Engineer: The target is an antibiotic biosynthesis monooxygenase from Microbacteriaceae: MVFANVGTLGTLPGRRDELVALLTRPSDELASIGCLRYDVGVAHDHPDTVFVAELWMSQEAHAASLGLPSVRAAIEEAMPLLSGEMGGFRFDVVGSPLADGLAP

The starting minibinder is: MNLYEFMLPAMQKFLPKETVDKMANIVGPPGADLPDEDFMDALKELLKPLPQPELLIGMAEIAYDKFQEIKEAGGEDADEKLKEAIRYKLKLN

The two are predicted to dock like this:
């Protein structure tokens, strides 16, 4: 079942763009382990918040990504940038109105 | 310094207070003689209902690996190196 992780990561004041840079670092490993989409977003009226929207082939694939050296490096580099505020939802994707939506 | 004491500052920064309090109720106070794997298992269960539990588990595993690295390197200043690692990674004073 395609798994979604949609959420927010709070940053210390002035550190949002650094976190965005870390999370948008190019990666071939994510796709190879089952990441279907990984978007990083910002909002004008939320200057200390980074938004993430992720789709994975399965929840197990998402959990397995924690073992990737590139992911571990990103987490370690991110820790001093984070405020500790976090939010979001994780859910199974059950459908899409788009022709190239869910895998079967 | 044991693993629980090493991880406590990060736990206080990233986890809700009630989660930190729950951990102490389950495994005892920081400094209690607790196998590292039992501490990690209890912590991971408490992280599951939080937002971004996979990120929090990843942070915990990175901290555990760092703790083991410093302890295995040994030497008479291992505890001081652990304190330095906490301060540097979390930018605490």
């Amino acid at each position: 079942m395609v798994f979604a992780n949609v959420g927010t990561l709070g940053t210390l004041p002035g550190r949002r763009d650094e976190l965005v840079a870390l999370l948008t670092r190019p990666s071939d490993e994510l796709a190879s382990i089952g990441c279907l989409r990984y978007d990083v977003g910002v909002a004008h009226d939320h200057p200390d918040t980074v938004f993430v929207a992720e789709l994975w082939m399965s929840q197990e694939a998402h959990a397995a990504s924690l073992g990737l050296p590139s992911v571990r490096a990103a987490i370690e580099e991110a820790m001093p940038l984070l405020s500790g505020e976090m939010g979001g939802f994780r859910f199974d994707v059950v459908g899409s109105p788009l022709a190239d939506g869910l895998a079967p | 310094m044991n693993l629980y004491e090493f991880m406590l500052p990060a736990m206080q920064k990233f986890l809700p207070k009630e989660t930190v309090d729950k951990m102490a109720n389950i495994v005892g106070p920081p400094g209690a003689d607790l196998p590292d794997e039992d501490f990690m298992d209890a912590l991971k269960e408490l992280l599951k209902p939080l937002p971004q539990p996979e990120l929090l588990i990843g942070m915990a595993e990175i901290a555990y690996d760092k703790f083991q690295e410093i302890k295995e390197a040994g030497g008479e200043d291992a505890d001081e190196k652990l304190k330095e690692a906490i301060r540097y990674k979390l930018k605490l004073n």

What is the site like?

Analyst: Target Leu9, Ile75, Met79, Leu82 and Met86 form a hydrophobic patch between helices and strands, bordered by Arg72, Glu76 and Arg90. All structures and effects on binding here are computed, not measured.

Engineer: The first step mutates the binder with p.Ile62Val and p.Lys91Gly. Ile62 rests against target Arg72, Ile75 and Glu76; Lys91 touches target Pro80, near Arg15. Better, worse or a tie?

Analyst: Better, by prediction, making this the current lead. Val62 keeps the same partners, and binder Met59 gains target Ile75. Gly91 may relieve repulsion from target Arg15, though neither mutation is isolated.

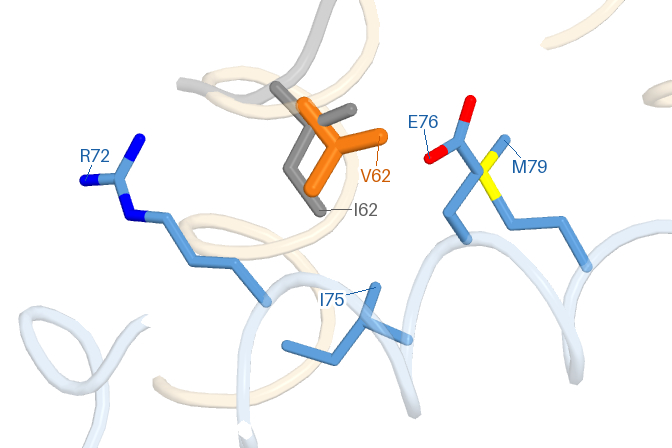
The p.Ile62Val site, with the old side chain gray, the new one orange, and target Arg72, Ile75, Glu76 and Met79 blue. In every panel, a dashed line is a polar contact in that particular model; the text counts only contacts that most of the models share.

Engineer: Binder Lys13 hydrogen-bonds to target Leu82's backbone, and Leu55 sits against target Leu9, Ile75 and Met86. Do p.Lys13Asn and p.Leu55Val favour or disfavour complex formation?

Analyst: It is strongly disfavoured in the prediction. Asn13 loses the bond, and Val55 keeps only target Met86. Both side chains are probably too short.

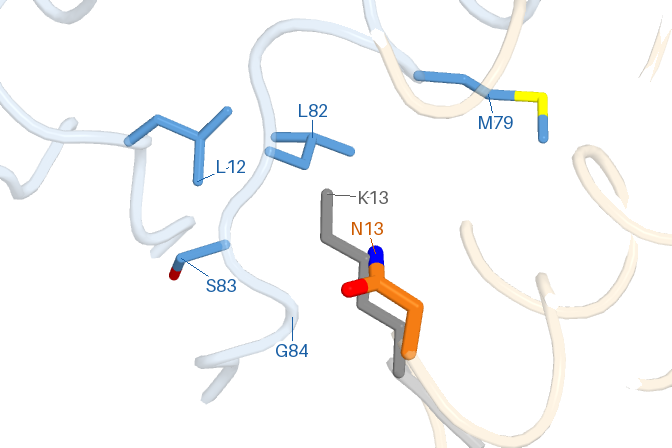
The p.Lys13Asn site beside target Leu82, Ser83 and Gly84.

Engineer: Do p.Asp33Lys and p.Leu55Phe help or harm? Binder Asp33, in a loop, has no steady target contact; Leu55 covers the hydrophobic patch.

Analyst: Neither, really: predicted binding is similar, so the lead stays. Lys33 finds no partner, while Phe55 keeps leucine's contacts and adds target Leu82. The patch seems to accept a ring without rewarding it.

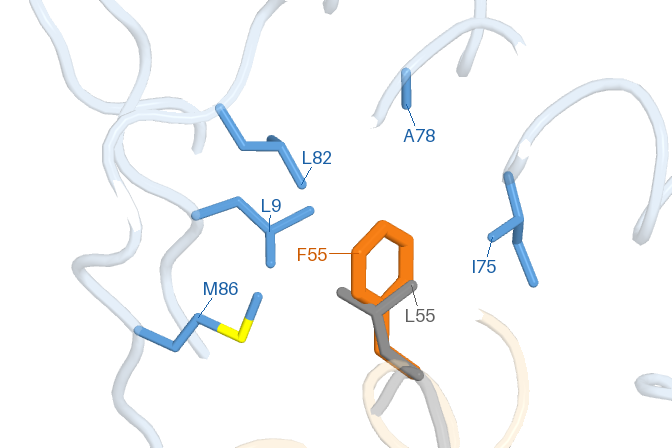
The p.Leu55Phe site among target Leu9, Ile75, Leu82 and Met86.

Engineer: Binder Phe14 lies against target Leu82 and Gly84, while Gly58 grazes target Leu66 and Ile75. Does binding go down after p.Phe14Gln and p.Gly58Met?

Analyst: Yes, predicted binding falls. Gln14 keeps only target Gly84. Met58 reaches target Leu66, Arg72 and Ile75, but binder Glu61 stops packing against that arginine. Lost hydrophobic cover or crowding could be responsible.

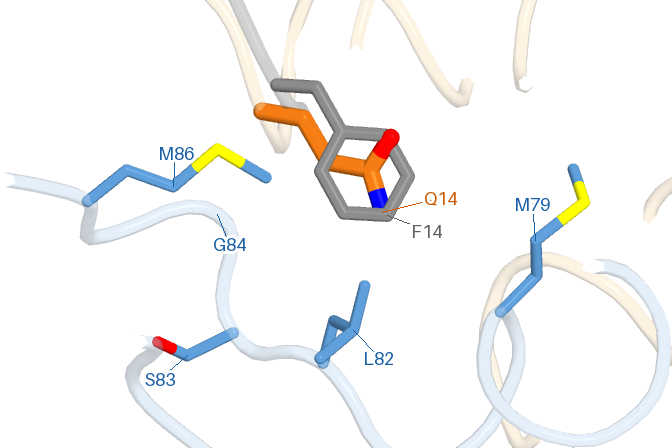
The p.Phe14Gln site near target Leu82 and Gly84.

Engineer: Would binding be better or worse after p.Leu55Val and p.Glu61Lys? Leu55 spans the patch, and Glu61 forms a salt bridge with target Arg72.

Analyst: Far worse, as modelled. Val55 again loses target Leu9 and Ile75, and Lys61 puts positive charge beside target Arg72. Repulsion may contribute, but valine's presence in both large drops suggests that reach matters at 55.

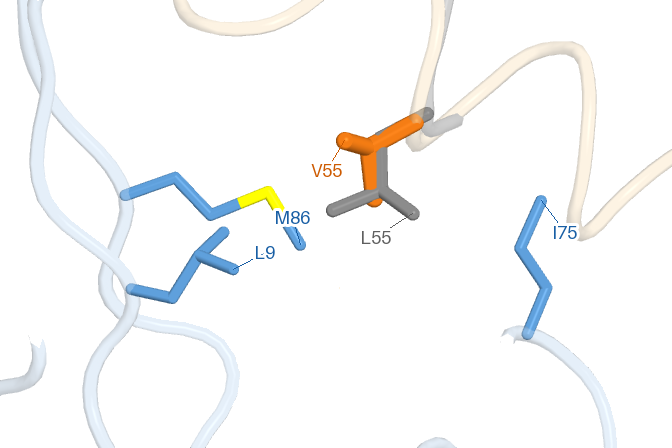
The p.Leu55Val site with target Leu9, Ile75 and Met86.

Engineer: Next come p.Phe14Asn and p.Leu55Tyr, replacing residues that cover target Leu82 and Leu9, Ile75 and Met86, respectively. Better, worse or a tie?

Analyst: Worse, by prediction. Asn14 loses target Leu82. Tyr55 keeps target Leu9 and hydrogen-bonds to the target's Tyr38 and Glu54, but leaves Ile75 and Met86. The polar bonds apparently do not repay the lost packing.

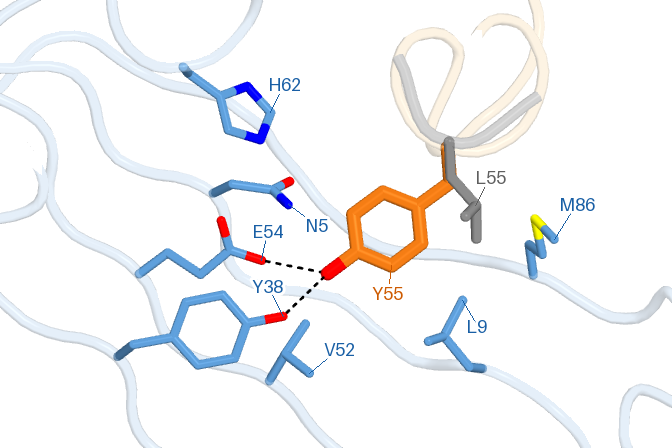
The p.Leu55Tyr site with target Leu9, Tyr38, Glu54 and Met86.

Engineer: Is the complex favoured or disfavoured by p.Phe14Ser and p.Glu61Ala, which replace the ring on target Leu82 and the acid paired with target Arg72?

Analyst: Neither; predicted formation is about the same, and the lead stays. Ser14 only grazes target Gly84, as Ala61 does target Arg72. The contacts do not explain why these losses are tolerated.

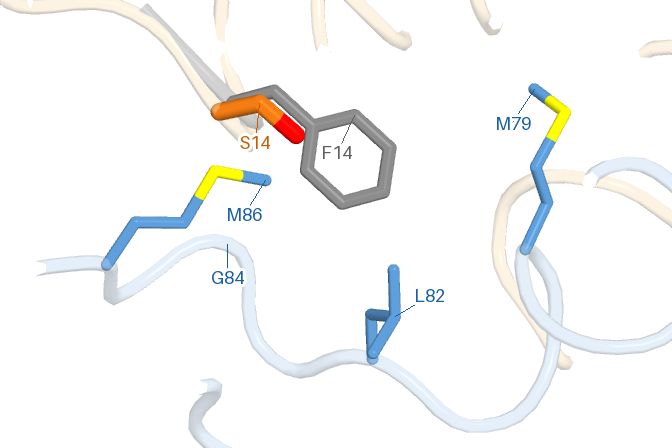
The p.Phe14Ser site near target Leu82 and Gly84.

Engineer: Take binder Phe14, on target Leu82 and Gly84, and Leu55, on the patch. Do p.Phe14Tyr and p.Leu55Phe help or harm?

Analyst: They harm predicted binding. Both keep their partners, Tyr14 bonds to target Met79's backbone and Phe55 adds target Leu82, but binder Lys13 loses target Ser83. Since Phe55 appears in an earlier tie, the hydroxyl or the combination is the likelier cause.

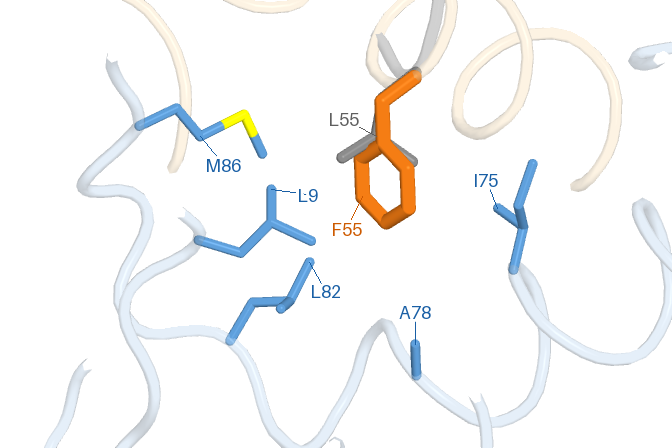
The p.Leu55Phe site facing target Leu9, Ile75, Leu82 and Met86.

Engineer: Binder Gly58 skims target Leu66 and Ile75, and Gly91 skims target Leu12 and Pro80. Does binding go down with p.Gly58Ile and p.Gly91Met?

Analyst: Yes, it is expected to. Ile58 presses against target Leu66 and Ile75, but binder Met59 and Val62 lose that isoleucine, suggesting that bulk at 58 displaces its neighbours. Met91 makes no steady contact.

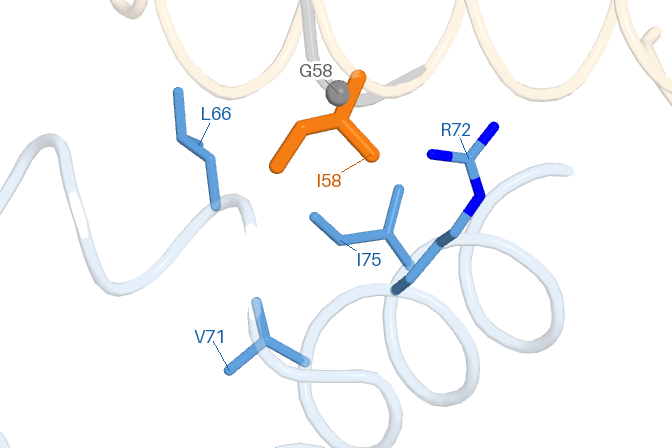
The p.Gly58Ile site beside target Leu66 and Ile75.

Engineer: Would it bind better or worse with p.Val62Asn and p.Leu90Trp? Val62 touches target Arg72, Ile75 and Glu76; Leu90 hardly reaches target Leu12.

Analyst: Worse, the prediction says. Asn62 hydrogen-bonds to target Arg72 but gives up Ile75 and Glu76. Trp90 meets target Met79, which binder Lys89 loses. An amide may be a poor substitute for nonpolar packing at 62.

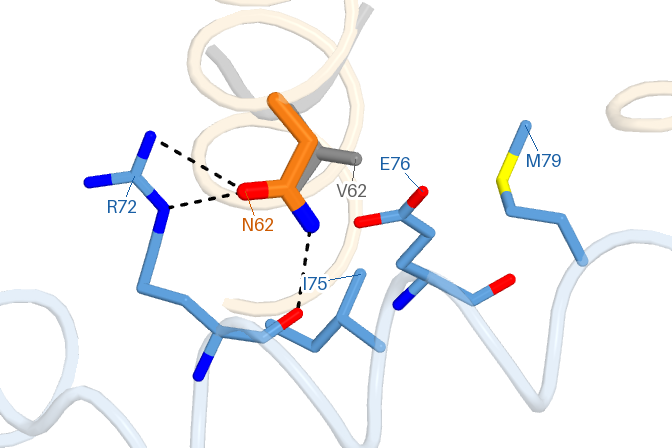
The p.Val62Asn site with target Arg72, Ile75 and Glu76.

Engineer: Binder Val62 sits on the helix carrying target Ile75, and Tyr88 on target Pro80. Tag p.Val62Phe with p.Tyr88Phe: better, worse or tie?

Analyst: Worse, by a large predicted margin. Phe62 touches target Glu76 and Met79 but leaves Arg72 and Ile75, while Phe88 scarcely meets target Pro80. The ring at 62 may be too bulky, though the missing hydroxyl at 88 could also matter.

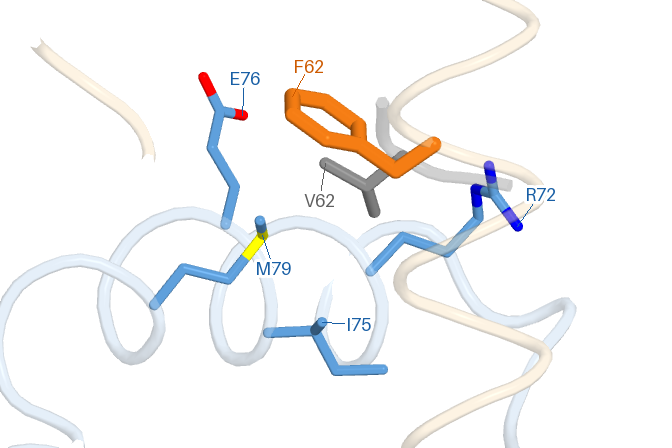
The p.Val62Phe site with target Arg72, Ile75, Glu76 and Met79.

Engineer: Binder Glu54 touches target His62 and Leu66 and salt-bridges to Arg90; binder Lys89 lies on target Met79. Do p.Glu54Asn and p.Lys89Phe favour or disfavour the complex?

Analyst: They favour it in the prediction, and this becomes the current lead. Asn54 trades the salt bridge for a bond to target His62's backbone, and binder Lys48 gains a backbone hydrogen bond with target Arg90. Phe89 plausibly suits nonpolar target Met79 better than lysine does, but the credit cannot be divided.

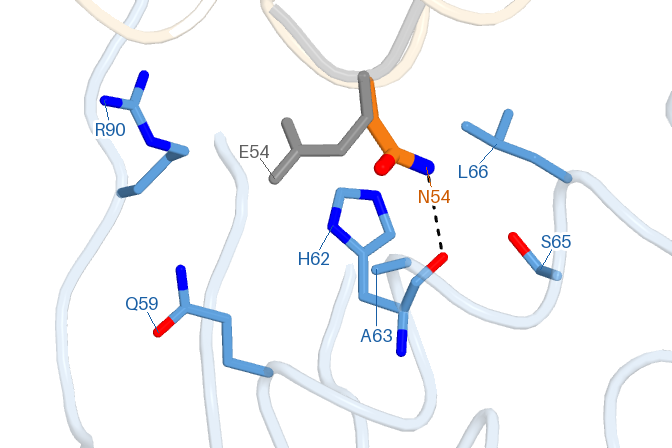
The p.Glu54Asn site among target His62, Leu66 and Arg90.

Engineer: Binder Val62 now touches target Ile75, Glu76 and Met79, and Phe89 shares that methionine. Do p.Val62Gln and p.Phe89Trp help or harm?

Analyst: They harm modelled binding. Gln62 bonds to target Arg72's backbone but loses Glu76 and Met79. Trp89 stays on target Met79, while binder Lys48 and Asn54 lose their hydrogen bonds, so the larger residues may shift the binder.

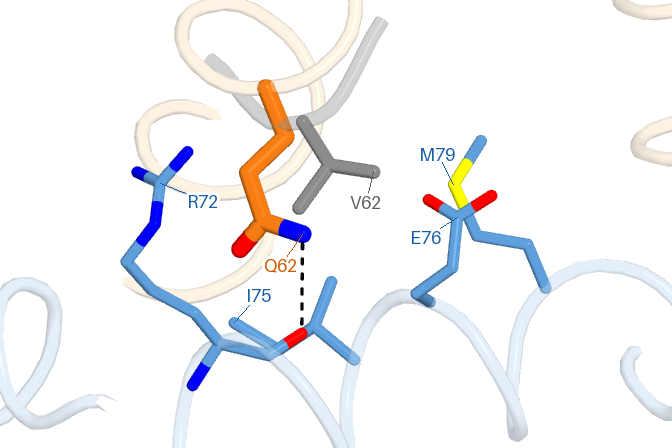
The p.Val62Gln site with target Arg72, Ile75, Glu76 and Met79.

Engineer: Does binding go down after p.Glu61Ser and p.Phe89Asp? Glu61 pairs with target Arg72, and Phe89 covers target Met79.

Analyst: Yes, computed binding drops. Both new residues make only glancing contact, and binder Tyr88 loses target Glu76 and Pro80. With alanine tolerated at 61 earlier, the likelier problem is Asp89, an acid near target Met79 and Glu76.

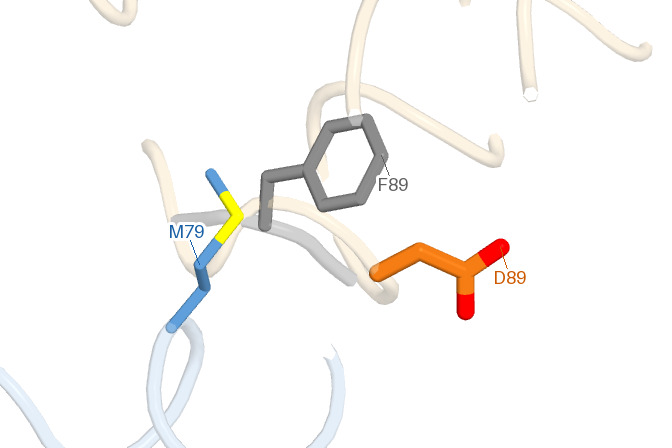
The p.Phe89Asp site beside target Met79.

Engineer: Binder Lys48 has its backbone bond with target Arg90, and Pro51 rests on target Gly87. Better or worse after p.Lys48Asp and p.Pro51Glu?

Analyst: Neither; binding is expected to be similar, so the lead stays. Asp48 loses that bond, while Glu51 gains one to target Gly88's backbone. The changes may cancel.

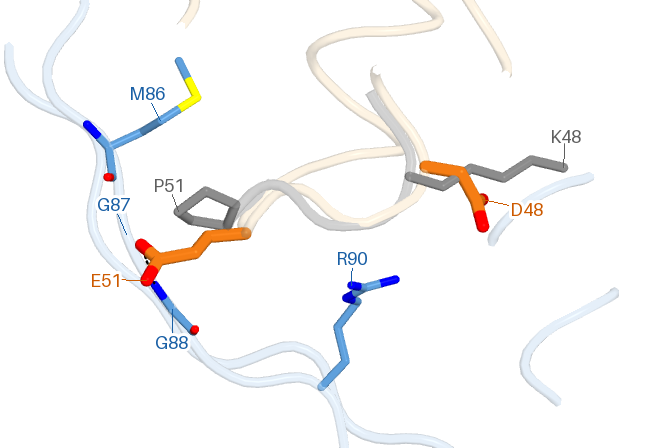
The p.Pro51Glu and p.Lys48Asp sites along target Met86, Gly87, Gly88 and Arg90.

Engineer: Binder Phe14 still covers target Leu82 and Gly84, and Gly91 brushes target Pro80. How would you tag p.Phe14Gln with p.Gly91Val?

Analyst: Far worse, by prediction. Gln14 only skims the target, Val91 has no steady partner, and binder Leu55 loses target Ile75. Since serine at 14 appears in a tie, the loop may depend on glycine's flexibility at 91, although glutamine could contribute.

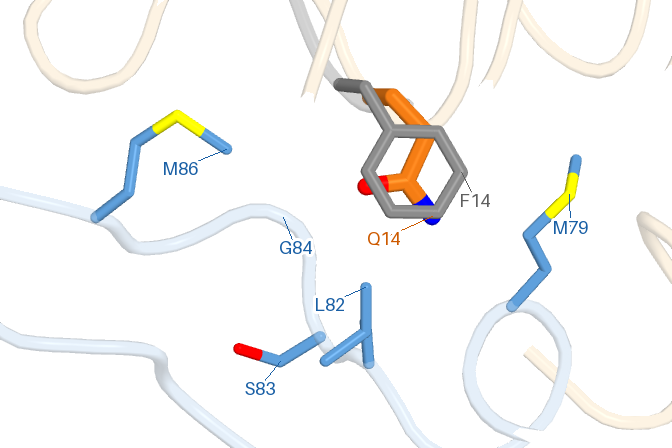
The p.Phe14Gln site near target Met79, Leu82, Ser83 and Gly84.

Engineer: Do p.Val62Gln and p.Tyr88Leu favour or disfavour the complex? Val62 contacts target Ile75, Glu76 and Met79; Tyr88 bonds to target Glu76's backbone and leans on Pro80.

Analyst: It is predicted to be disfavoured. Gln62 again bonds to target Arg72's backbone, binder Glu61 loses its salt bridge, and Leu88 merely brushes target Pro80. Poorer packing along that target helix is the likely cost.

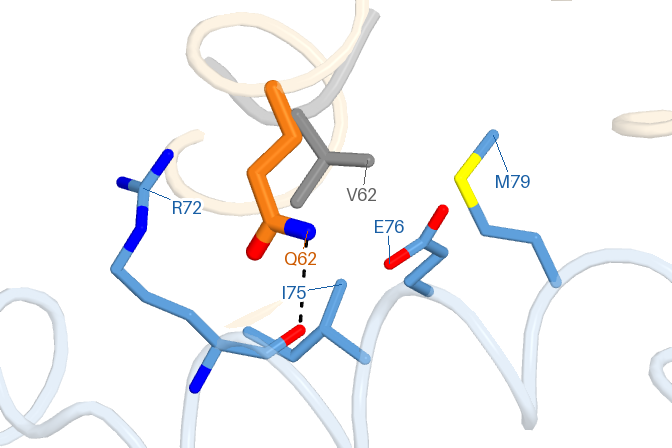
The p.Val62Gln site facing target Arg72, Ile75, Glu76 and Met79.

Engineer: Which design is best overall?

Analyst: The one carrying p.Glu54Asn, p.Ile62Val, p.Lys89Phe and p.Lys91Gly, predicted to bind far better than the start: MNLYEFMLPAMQKFLPKETVDKMANIVGPPGADLPDEDFMDALKELLKPLPQPNLLIGMAEVAYDKFQEIKEAGGEDADEKLKEAIRYFLGLN

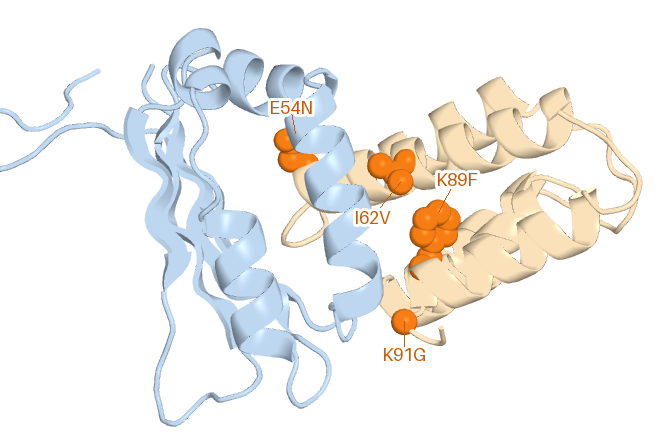
The whole final complex, with the target pale blue, the binder pale orange and side chains differing from the start as orange spheres.

Engineer: What does this target want from a binder?

Analyst: The predictions favour a closely fitted hydrophobic centre: binder Leu55 reaching target Leu9, Ile75 and Met86, with binder Met59 and a compact Val62 over target Ile75 and Met79. Aromatic binder Tyr88 and Phe89 cover target Pro80 and Met79, and glycine is preferred at binder 58 and 91. Around the rim, binder Lys13, Gln52 and Asn54 bond to target backbone, acids face target Arg72, and a lysine faces target Glu76.

They disfavour valine at binder 55, amides or a ring at 62, lysine at 61 and aspartate at 89, while position 14 gives mixed results. Because the mutations come in pairs, these preferences are inferences, but a new hydrogen bond repeatedly fails to make up for lost hydrophobic packing.